The target is a DUF305 domain-containing protein from Actinomycetes, and the sequence shown may be just one domain of it. The site is a largely helical surface with a methionine-rich stretch nearby, and the binder is a nanobody.

Target sequence: MTFAQGMIPHHQQAIEMTDMLLGKQSIDPEVISLANEIKNAQGPEIEQMQGWLQEWGASSSPAPAPTGAAMPGHDMPGHQMPSGDMGDMPGMGSGDHGMMSEVDMAALQNAQGAEASRLFLTQMIAHHKGAIMMAQEEIEIGQFPAAVEMARNIVSSQQAEIDTMQGMLNK

Starting nanobody: QVQLQESGGGLVQPGGSLRLSCAASGDISSIIIMGWYRQSPGKQRELVATILGDDFTYHVYSVKGRFTISRENAKNAWYLQMNSLKPEDTGVYYCHALLLSARISWGQGTQVTVSS

The two are predicted to dock like this:
Amino acid sequence: MTFAQGMIPHHQQAIEMTDMLLGKQSIDPEVISLANEIKNAQGPEIEQMQGWLQEWGASSSPAPAPTGAAMPGHDMPGHQMPSGDMGDMPGMGSGDHGMMSEVDMAALQNAQGAEASRLFLTQMIAHHKGAIMMAQEEIEIGQFPAAVEMARNIVSSQQAEIDTMQGMLNK
Amino acid sequence: QVQLQESGGGLVQPGGSLRLSCAASGDISSIIIMGWYRQSPGKQRELVATILGDDFTYHVYSVKGRFTISRENAKNAWYLQMNSLKPEDTGVYYCHALLLSARISWGQGTQVTVSS
């Protein structure tokens, strides 16, 4: 359950990153080919995980909103930011599994040409490393055989993609 | 195919430090994640820290800033530096490795006891 809940938004961001790159001008054809391979692999995995959550009913109980009575709408300081410090807690889909921040995504959106290619590869390597770490947790503790099998496939395929992307950066 | 051996556990006072070591043998090139788990009395085994490749690390919140995972490729070894130890850190610590085959290898465990 927690694997699919964390990995779906993780995969969705990877597809967003590939779409940003694929919409740019003057991108190295090898990087375009890689971006398409990543998108084509992760789309079906998202659909499969969404199907599992639907069958399990896990998406039917999102965390309830806070009571709201303790937070009047006009008392907030203008400098308070939402806390991301909970990313290390159980259910660790927030913040730090190689996910790109809003600043990171804006940087990719605005980059062009060779700069965009290198930024995409650098960001996607970190993103893939996060996915492999999440998959390891599912392999160890997961009780649903199909999810464990997907996690094993993610380890193998995304490590191979990391090696490929690192090779592209080193040329 | 990969064998793991922990060392470095022991008894230490609160606020003290220990350094755990994990030595690997066998098919070393197949290892992609190295990590440490612990099992406290009466609890399930929990992740403490992992490292992927040379420098992509994760530490669970309760040890962040106090524990540091590192690796030494020349010795096929990984370390957990544990500083500012608390009684809550007491447990059996296991090193583990995730392999390219997506299998996990475990060490036998080393006891860490934090007690005044």

Every structure and binding outcome here is a computed prediction, with nothing measured. Residues are numbered sequentially along each chain, not by an antibody scheme. Each mutant changes the nanobody and is compared with the working design, the best one so far.

## Mutant 1

Q: In CDR1, I33 packs against target I132, M133 and Q136. In CDR2, F56 rests on target K129, G130 and M133. What does I33->F + F56->Y do?

A: It is expected to reduce affinity sharply. No reliable pose emerges. The extra bulk or the new hydroxyl may fit poorly around target M133, but the two effects cannot be separated.

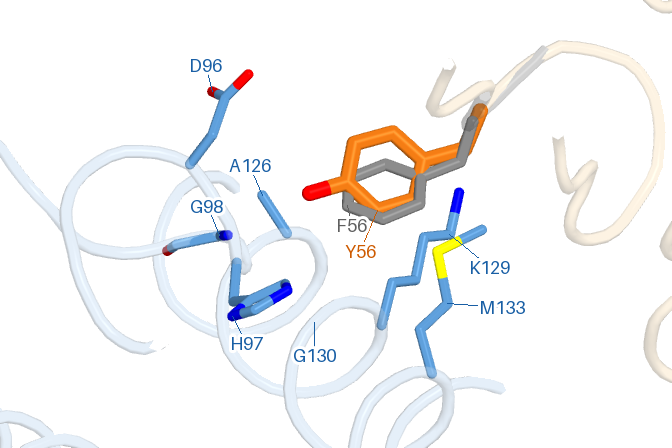
F56->Y laid onto the earlier pose near target K129, G130 and M133, with the old side chain gray, the new one orange and target residues blue. Throughout, dashed lines are the polar contacts of just the one model drawn; the text follows the consensus of the predictions, so the two can differ.

## Mutant 2

Q: In CDR3, A102 packs on target R152 and hydrogen-bonds to it through the backbone, while F56 covers target K129, G130 and M133. How does F56->M + A102->S fare?

A: The result is a predicted loss, and the binder's placement becomes uncertain. Methionine lacks the flat ring and serine is more polar than alanine, so either could loosen nonpolar packing.

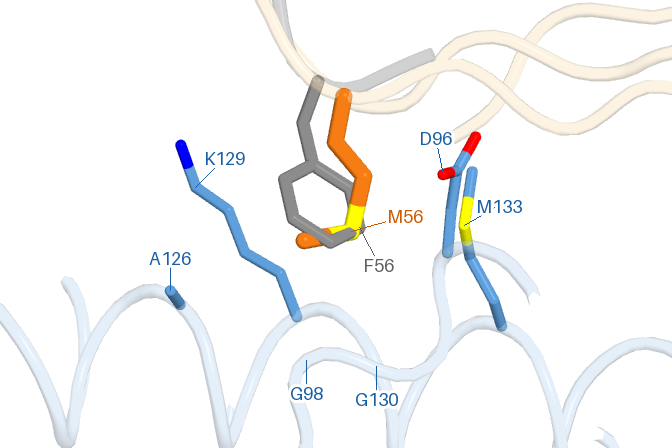
F56->M with target A126, K129, G130 and M133.

## Mutant 3

Q: D55, in CDR2, has no lasting contact with the target. What follows from D55->G?

A: Binding is predicted to weaken greatly, with no dependable pose. Contacts do not explain this. Glycine may make the loop too flexible in this particular sequence.

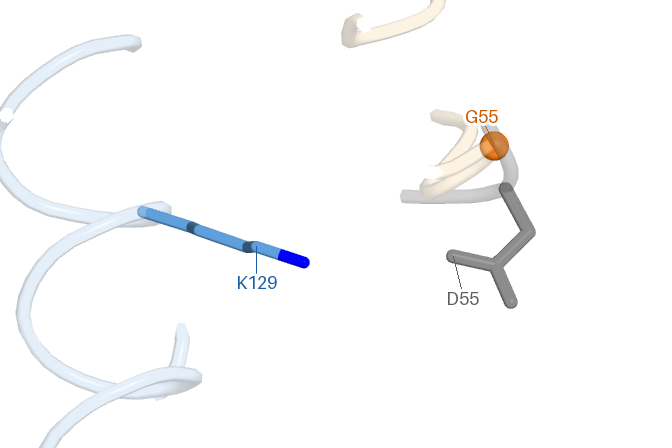
D55->G laid onto the earlier pose beside target K129.

## Mutant 4

Q: L52, in CDR2, lies against target K129, I132 and M133, sharing K129 and M133 with F56. What about L52->A + F56->Y?

A: This mutant ranks far lower and cannot be placed with confidence. Alanine probably leaves a gap over the hydrophobic patch, though the tyrosine may share the blame.

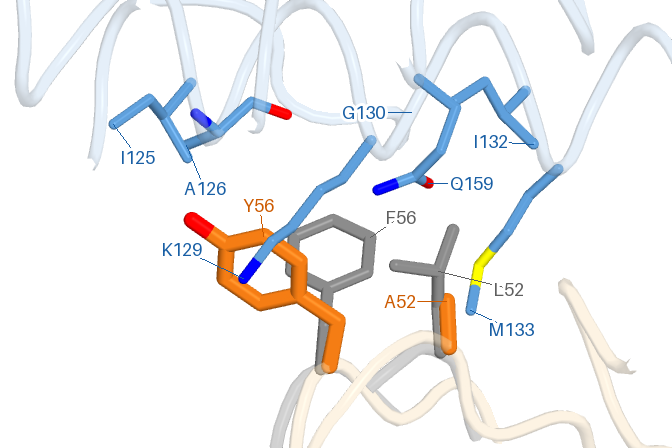
L52->A + F56->Y laid onto the earlier pose near target K129, I132 and M133.

## Mutant 5

Q: Y58, in CDR2, only grazes target M133, and R103, in CDR3, just reaches target R152. What is the effect of Y58->R + R103->D?

A: The pair is expected to hurt. R58 forms a salt bridge with target E137 and binder L100 gains packing on target S156, but D103 stays at the fringe of R152. Binder H96 loses its hydrogen bond to target Q136, which may outweigh the new charge pair.

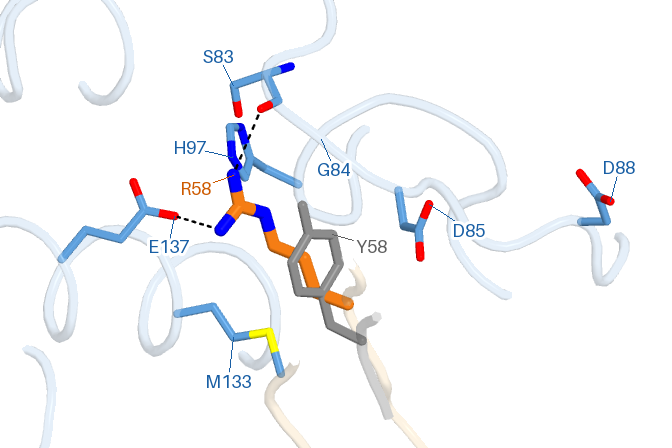
Y58->R with target M133 and E137.

## Mutant 6

Q: F56 packs on target K129, G130 and M133, which Y58 also brushes. How does F56->Y + Y58->R compare?

A: A large loss is predicted, and the pose is unreliable. Every mutant carrying Y56 has fared this way, suggesting that the hydroxyl is unwelcome, although it never appears alone.

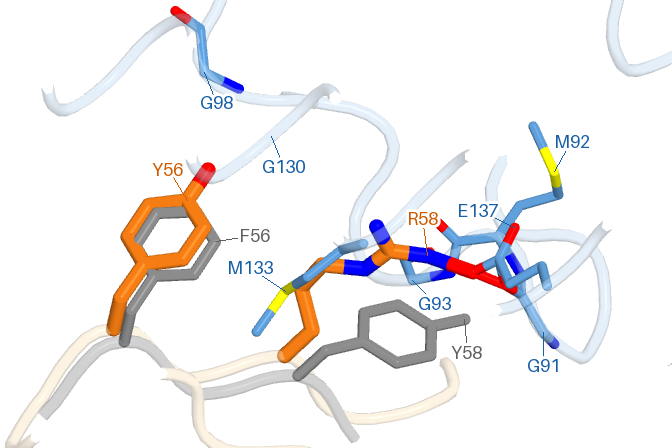
F56->Y + Y58->R near target G130, M133 and E137.

## Mutant 7

Q: I104, in CDR3, packs on target E140. What does I104->F do?

A: It is predicted to weaken binding. The ring reaches target Q136 and I139 as well as E140. However, two framework contacts disappear: the hydrogen bond from Y37 to target Q136 and the packing of W106 on target E140. The rigid ring probably crowds its neighbors.

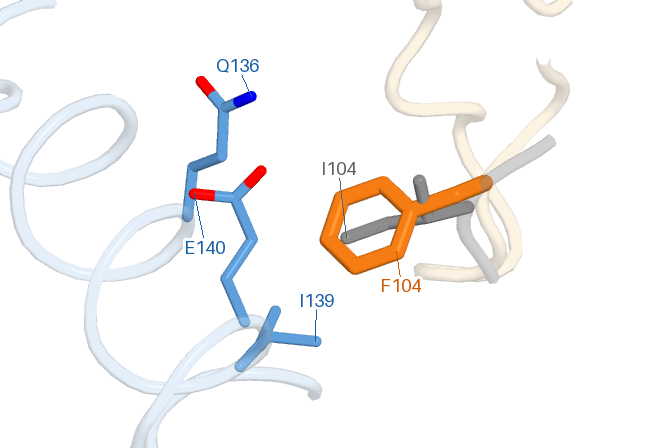
I104->F with target Q136, I139 and E140.

## Mutant 8

Q: L99, in CDR3, makes only glancing contact with target V155. What comes of L99->I?

A: The mutant ranks lower. I99 has no consistent target contact, but so small a difference hardly explains the outcome. Branching next to the backbone may alter the loop's shape.

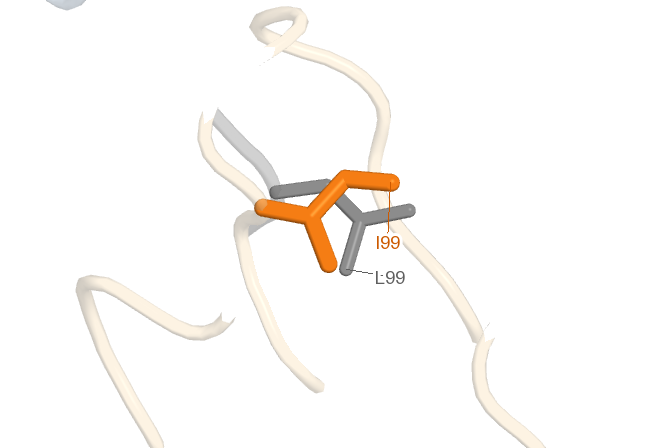
L99->I, with no target residue close enough to draw.

## Mutant 9

Q: H96, at the base of CDR3, hydrogen-bonds to target Q136, and L99 skims target V155. What about H96->K + L99->Q?

A: Together they are expected to hurt badly, leaving no trustworthy pose. A long, charged lysine may fail to reproduce histidine's hydrogen bond, though a role for Q99 cannot be excluded.

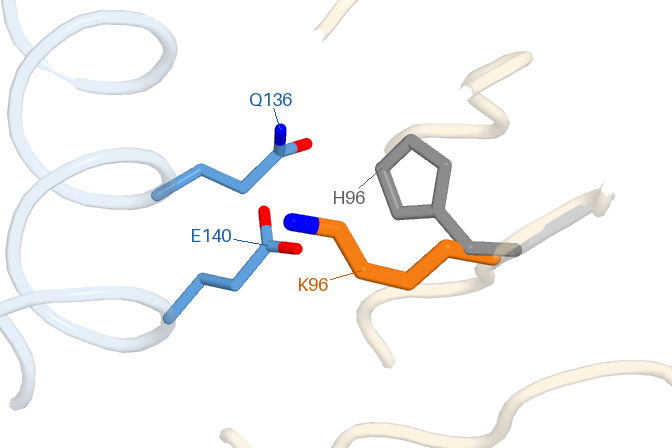
H96->K laid onto the earlier pose near target Q136 and E140.

## Mutant 10

Q: L52 contacts target K129, I132 and M133, and I104 contacts target E140. How does L52->F + I104->L fare?

A: It is expected to enhance affinity greatly and becomes the working design. F52 packs on target K129 and M133, while L104 spans target Q136, I139 and E140. The pose shifts, giving binder D54 a salt bridge with target K129 and bringing F56 onto target M89 and M92. Binder I33 loosens from target M133 and Q136, as does Y37 from target E140.

A ring suits the long aliphatic parts of lysine and methionine, and leucine may extend the packing at 104 without phenylalanine's bulk. Neither change can be credited alone.

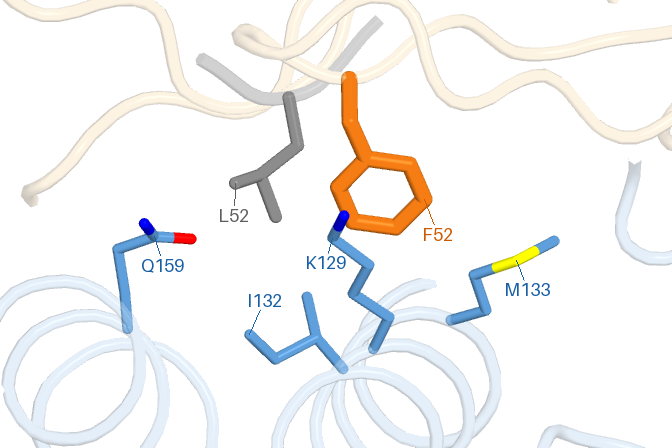
L52->F with target K129, I132, M133 and Q159.

## Mutant 11

Q: F52 now sits on target K129 and M133, and T57, also in CDR2, lightly touches target M86. What does F52->G + T57->A do?

A: The predicted loss is large, with no convincing pose. Glycine removes the entire side chain from the hydrophobic patch, which seems a likelier cause than trimming T57.

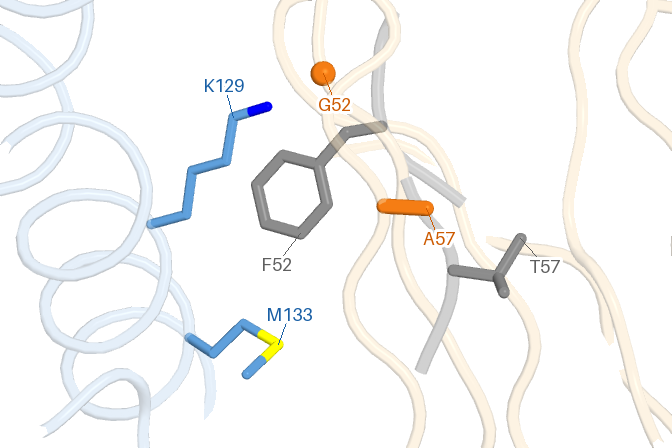
F52->G + T57->A near target K129 and M133.

## Mutant 12

Q: F52 packs on target K129 and M133, and L104 on target Q136, I139 and E140. In CDR3, L100 packs on target Q159 and makes a backbone hydrogen bond to target S156. What follows from F52->W + L100->I + L104->F?

A: This combination ranks far lower, and its position is unresolved. Tryptophan may be too large, and F104 was already unfavorable alone, but the damage cannot be apportioned.

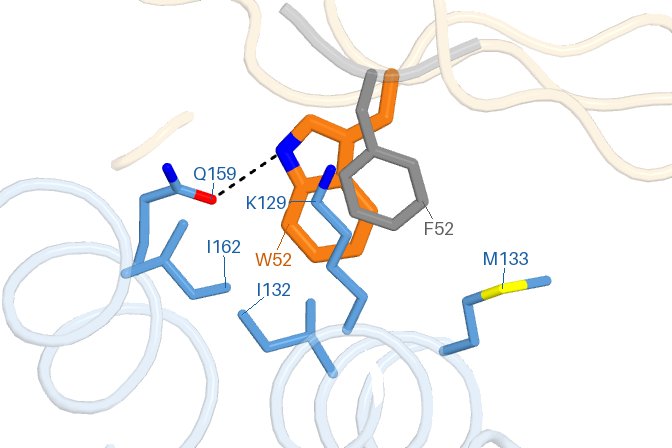
F52->W with target K129, I132, M133, Q159 and I162.

## Mutant 13

Q: L100 lies against target Q159, with its backbone bonded to target S156. What is the effect of L100->R?

A: It is predicted to strengthen binding, and R100 joins the working design. Arginine keeps the backbone bond and forms a salt bridge with target D163. The pose shifts, and binder F56 leaves target M86, M89 and M92. A long, positive side chain apparently suits this polar, acidic spot well enough to offset that.

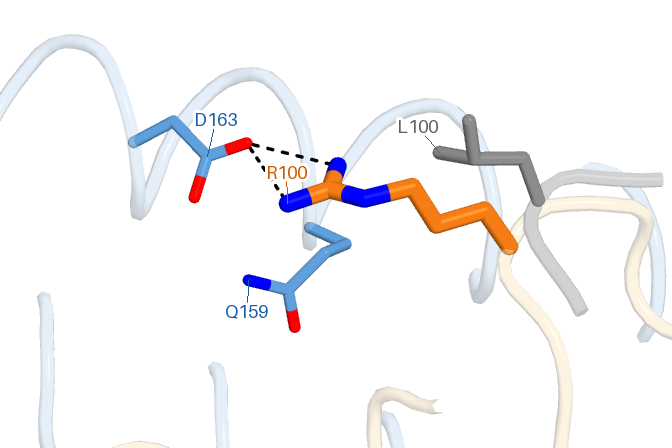
L100->R with target Q159 and D163.

## Mutant 14

Q: L99 still only brushes target V155. How does L99->D compare?

A: Predicted affinity is about the same, so L99 stays. D99 remains at the margin of V155, while a shift in pose returns binder F56 to target M86, M89 and M92. This side chain probably lies mostly outside the interface, where a charge is tolerated.

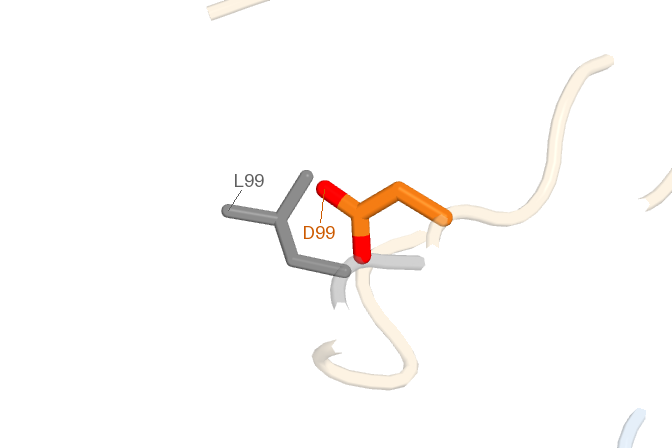
L99->D, with no target residue near enough to show.

## Mutant 15

Q: F52 covers target K129 and M133, and H96 now packs on target Q136. What about F52->Q + H96->L?

A: Affinity is expected to fall steeply. The binder adopts a different pose, with Q52 making no stable contact and L96 meeting target P29, outside the original site. Reversing the polarity of both positions probably spoils their match to the helix.

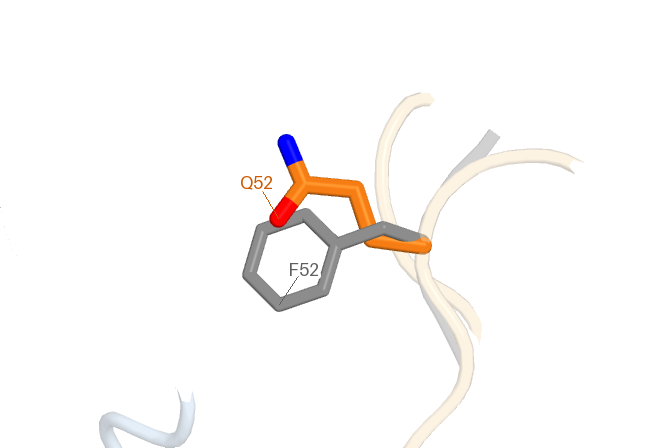
F52->Q with the old binder laid onto the new pose and no target residue close enough to draw.

## Mutant 16

Q: I32, in CDR1, packs on target Q159, and L99 grazes target V155. What does I32->V + L99->Y do?

A: The mutant ranks about level, and the working design stands. V32 touches target I132 and Q159, Y99 stays peripheral, and a shifted pose puts binder F56 on target M89 and M92. Valine likely does much the same job as isoleucine.

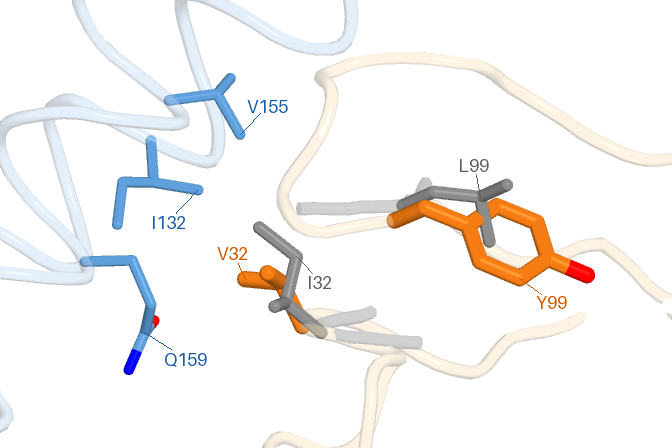
I32->V + L99->Y with target I132, V155 and Q159.

## Mutant 17

Q: I33 now has only faint contact with target I132, M133 and Q136, while G53 and D55, in CDR2, have no persistent target partners. How does I33->N + G53->T + D55->G fare?

A: It is a predicted gain, and all three changes are carried forward. N33 hydrogen-bonds to target Q136, while T53 and G55 stay clear of the target. As the pose shifts, binder F52 gains target I132 and F56 gains target M86 and M89. Packing is lost between binder H96 and target Q136, and between L104 and target I139.

Pairing an amide with glutamine plausibly helps, but no change is isolated. D55->G was strongly unfavorable alone in the starting design, so its effect seems to depend on the surrounding sequence.

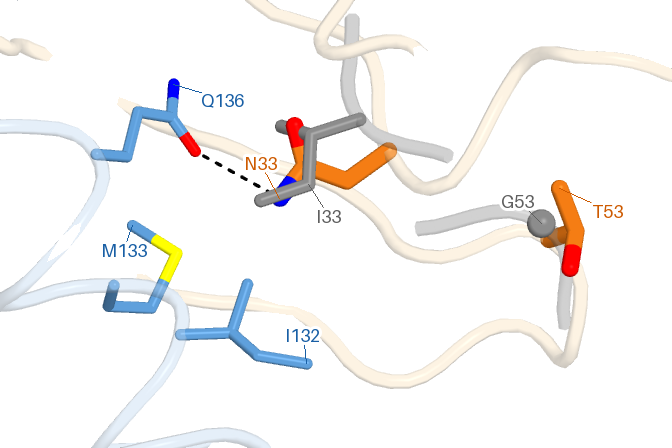
I33->N + G53->T with target I132, M133 and Q136.

## Mutant 18

Q: R100 has a salt bridge to target D163 and a backbone bond to target S156. A102 packs on target R152 and V155, with a backbone bond to R152. What comes of R100->Q + A102->Y?

A: This is expected to reduce affinity severely. Q100 holds no steady contact, and Y102 packs on target V155 and S156 without the bond to R152. Binder F56 loses target M89 and Y58 loses a hydrogen bond to the backbone of target G84, although binder R103 escapes the like charge of R152. Removing the salt bridge and adding bulk probably unseat CDR3.

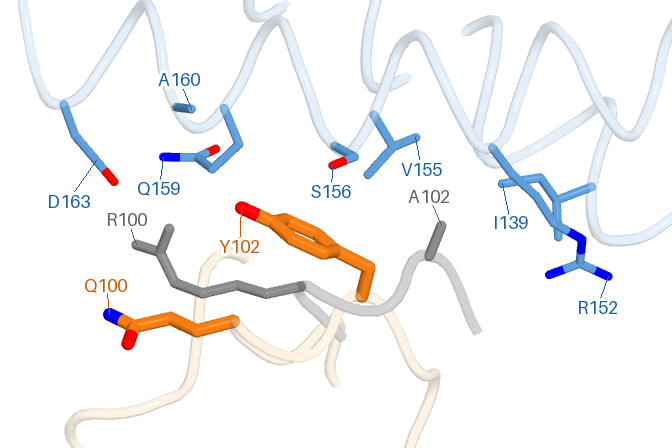
R100->Q + A102->Y with target R152, V155, S156, Q159 and D163.

## What the target wants

The best design overall is mutant 17, which carries I33->N + L52->F + G53->T + D55->G + L100->R + I104->L. It ranks far higher than the start and has a confidently predicted interface.

Final nanobody: QVQLQESGGGLVQPGGSLRLSCAASGDISSIINMGWYRQSPGKQRELVATIFTDGFTYHVYSVKGRFTISRENAKNAWYLQMNSLKPEDTGVYYCHALLRSARLSWGQGTQVTVSS

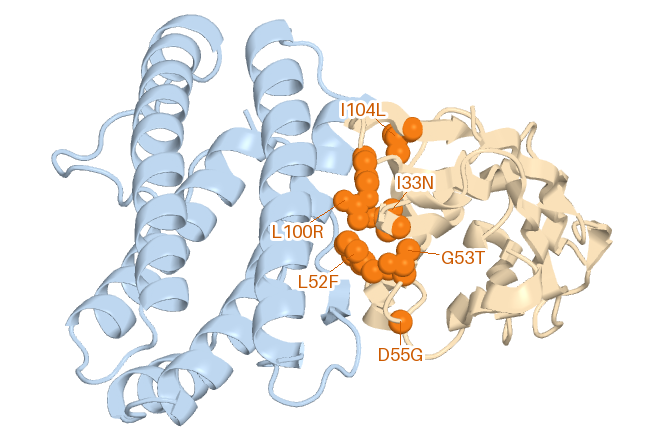
The whole final complex, with the target pale blue, the binder pale orange and side chains that differ from the start as orange spheres.

The predictions favor phenylalanine at binder positions 52 and 56, covering the patch around target K129, I132 and M133 and the nearby methionines. Binder D54 pairs with target K129, while Y58, H59, Y61 and K64 hold the target stretch from P82 to M86.

Target Q136 is best served by hydrogen-bonding partners, here binder N33 and H96, with L98 and L104 packing alongside and framework Y37 and W106 against target E140. In CDR3, the predictions favor arginine at 100 to reach target D163 and a small alanine at 102, with both backbones bonded to the target helix. Position 99 accepts aspartate or tyrosine with little predicted effect.

The clearest changes to avoid are phenylalanine at 104 and isoleucine at 99, each unfavorable alone, and glycine at 55 in the starting sequence. Evidence from combined changes also argues against tiny, polar or oversized residues at 52, tyrosine or methionine at 56, replacing H96, and pairing a neutral 100 with a bulky 102.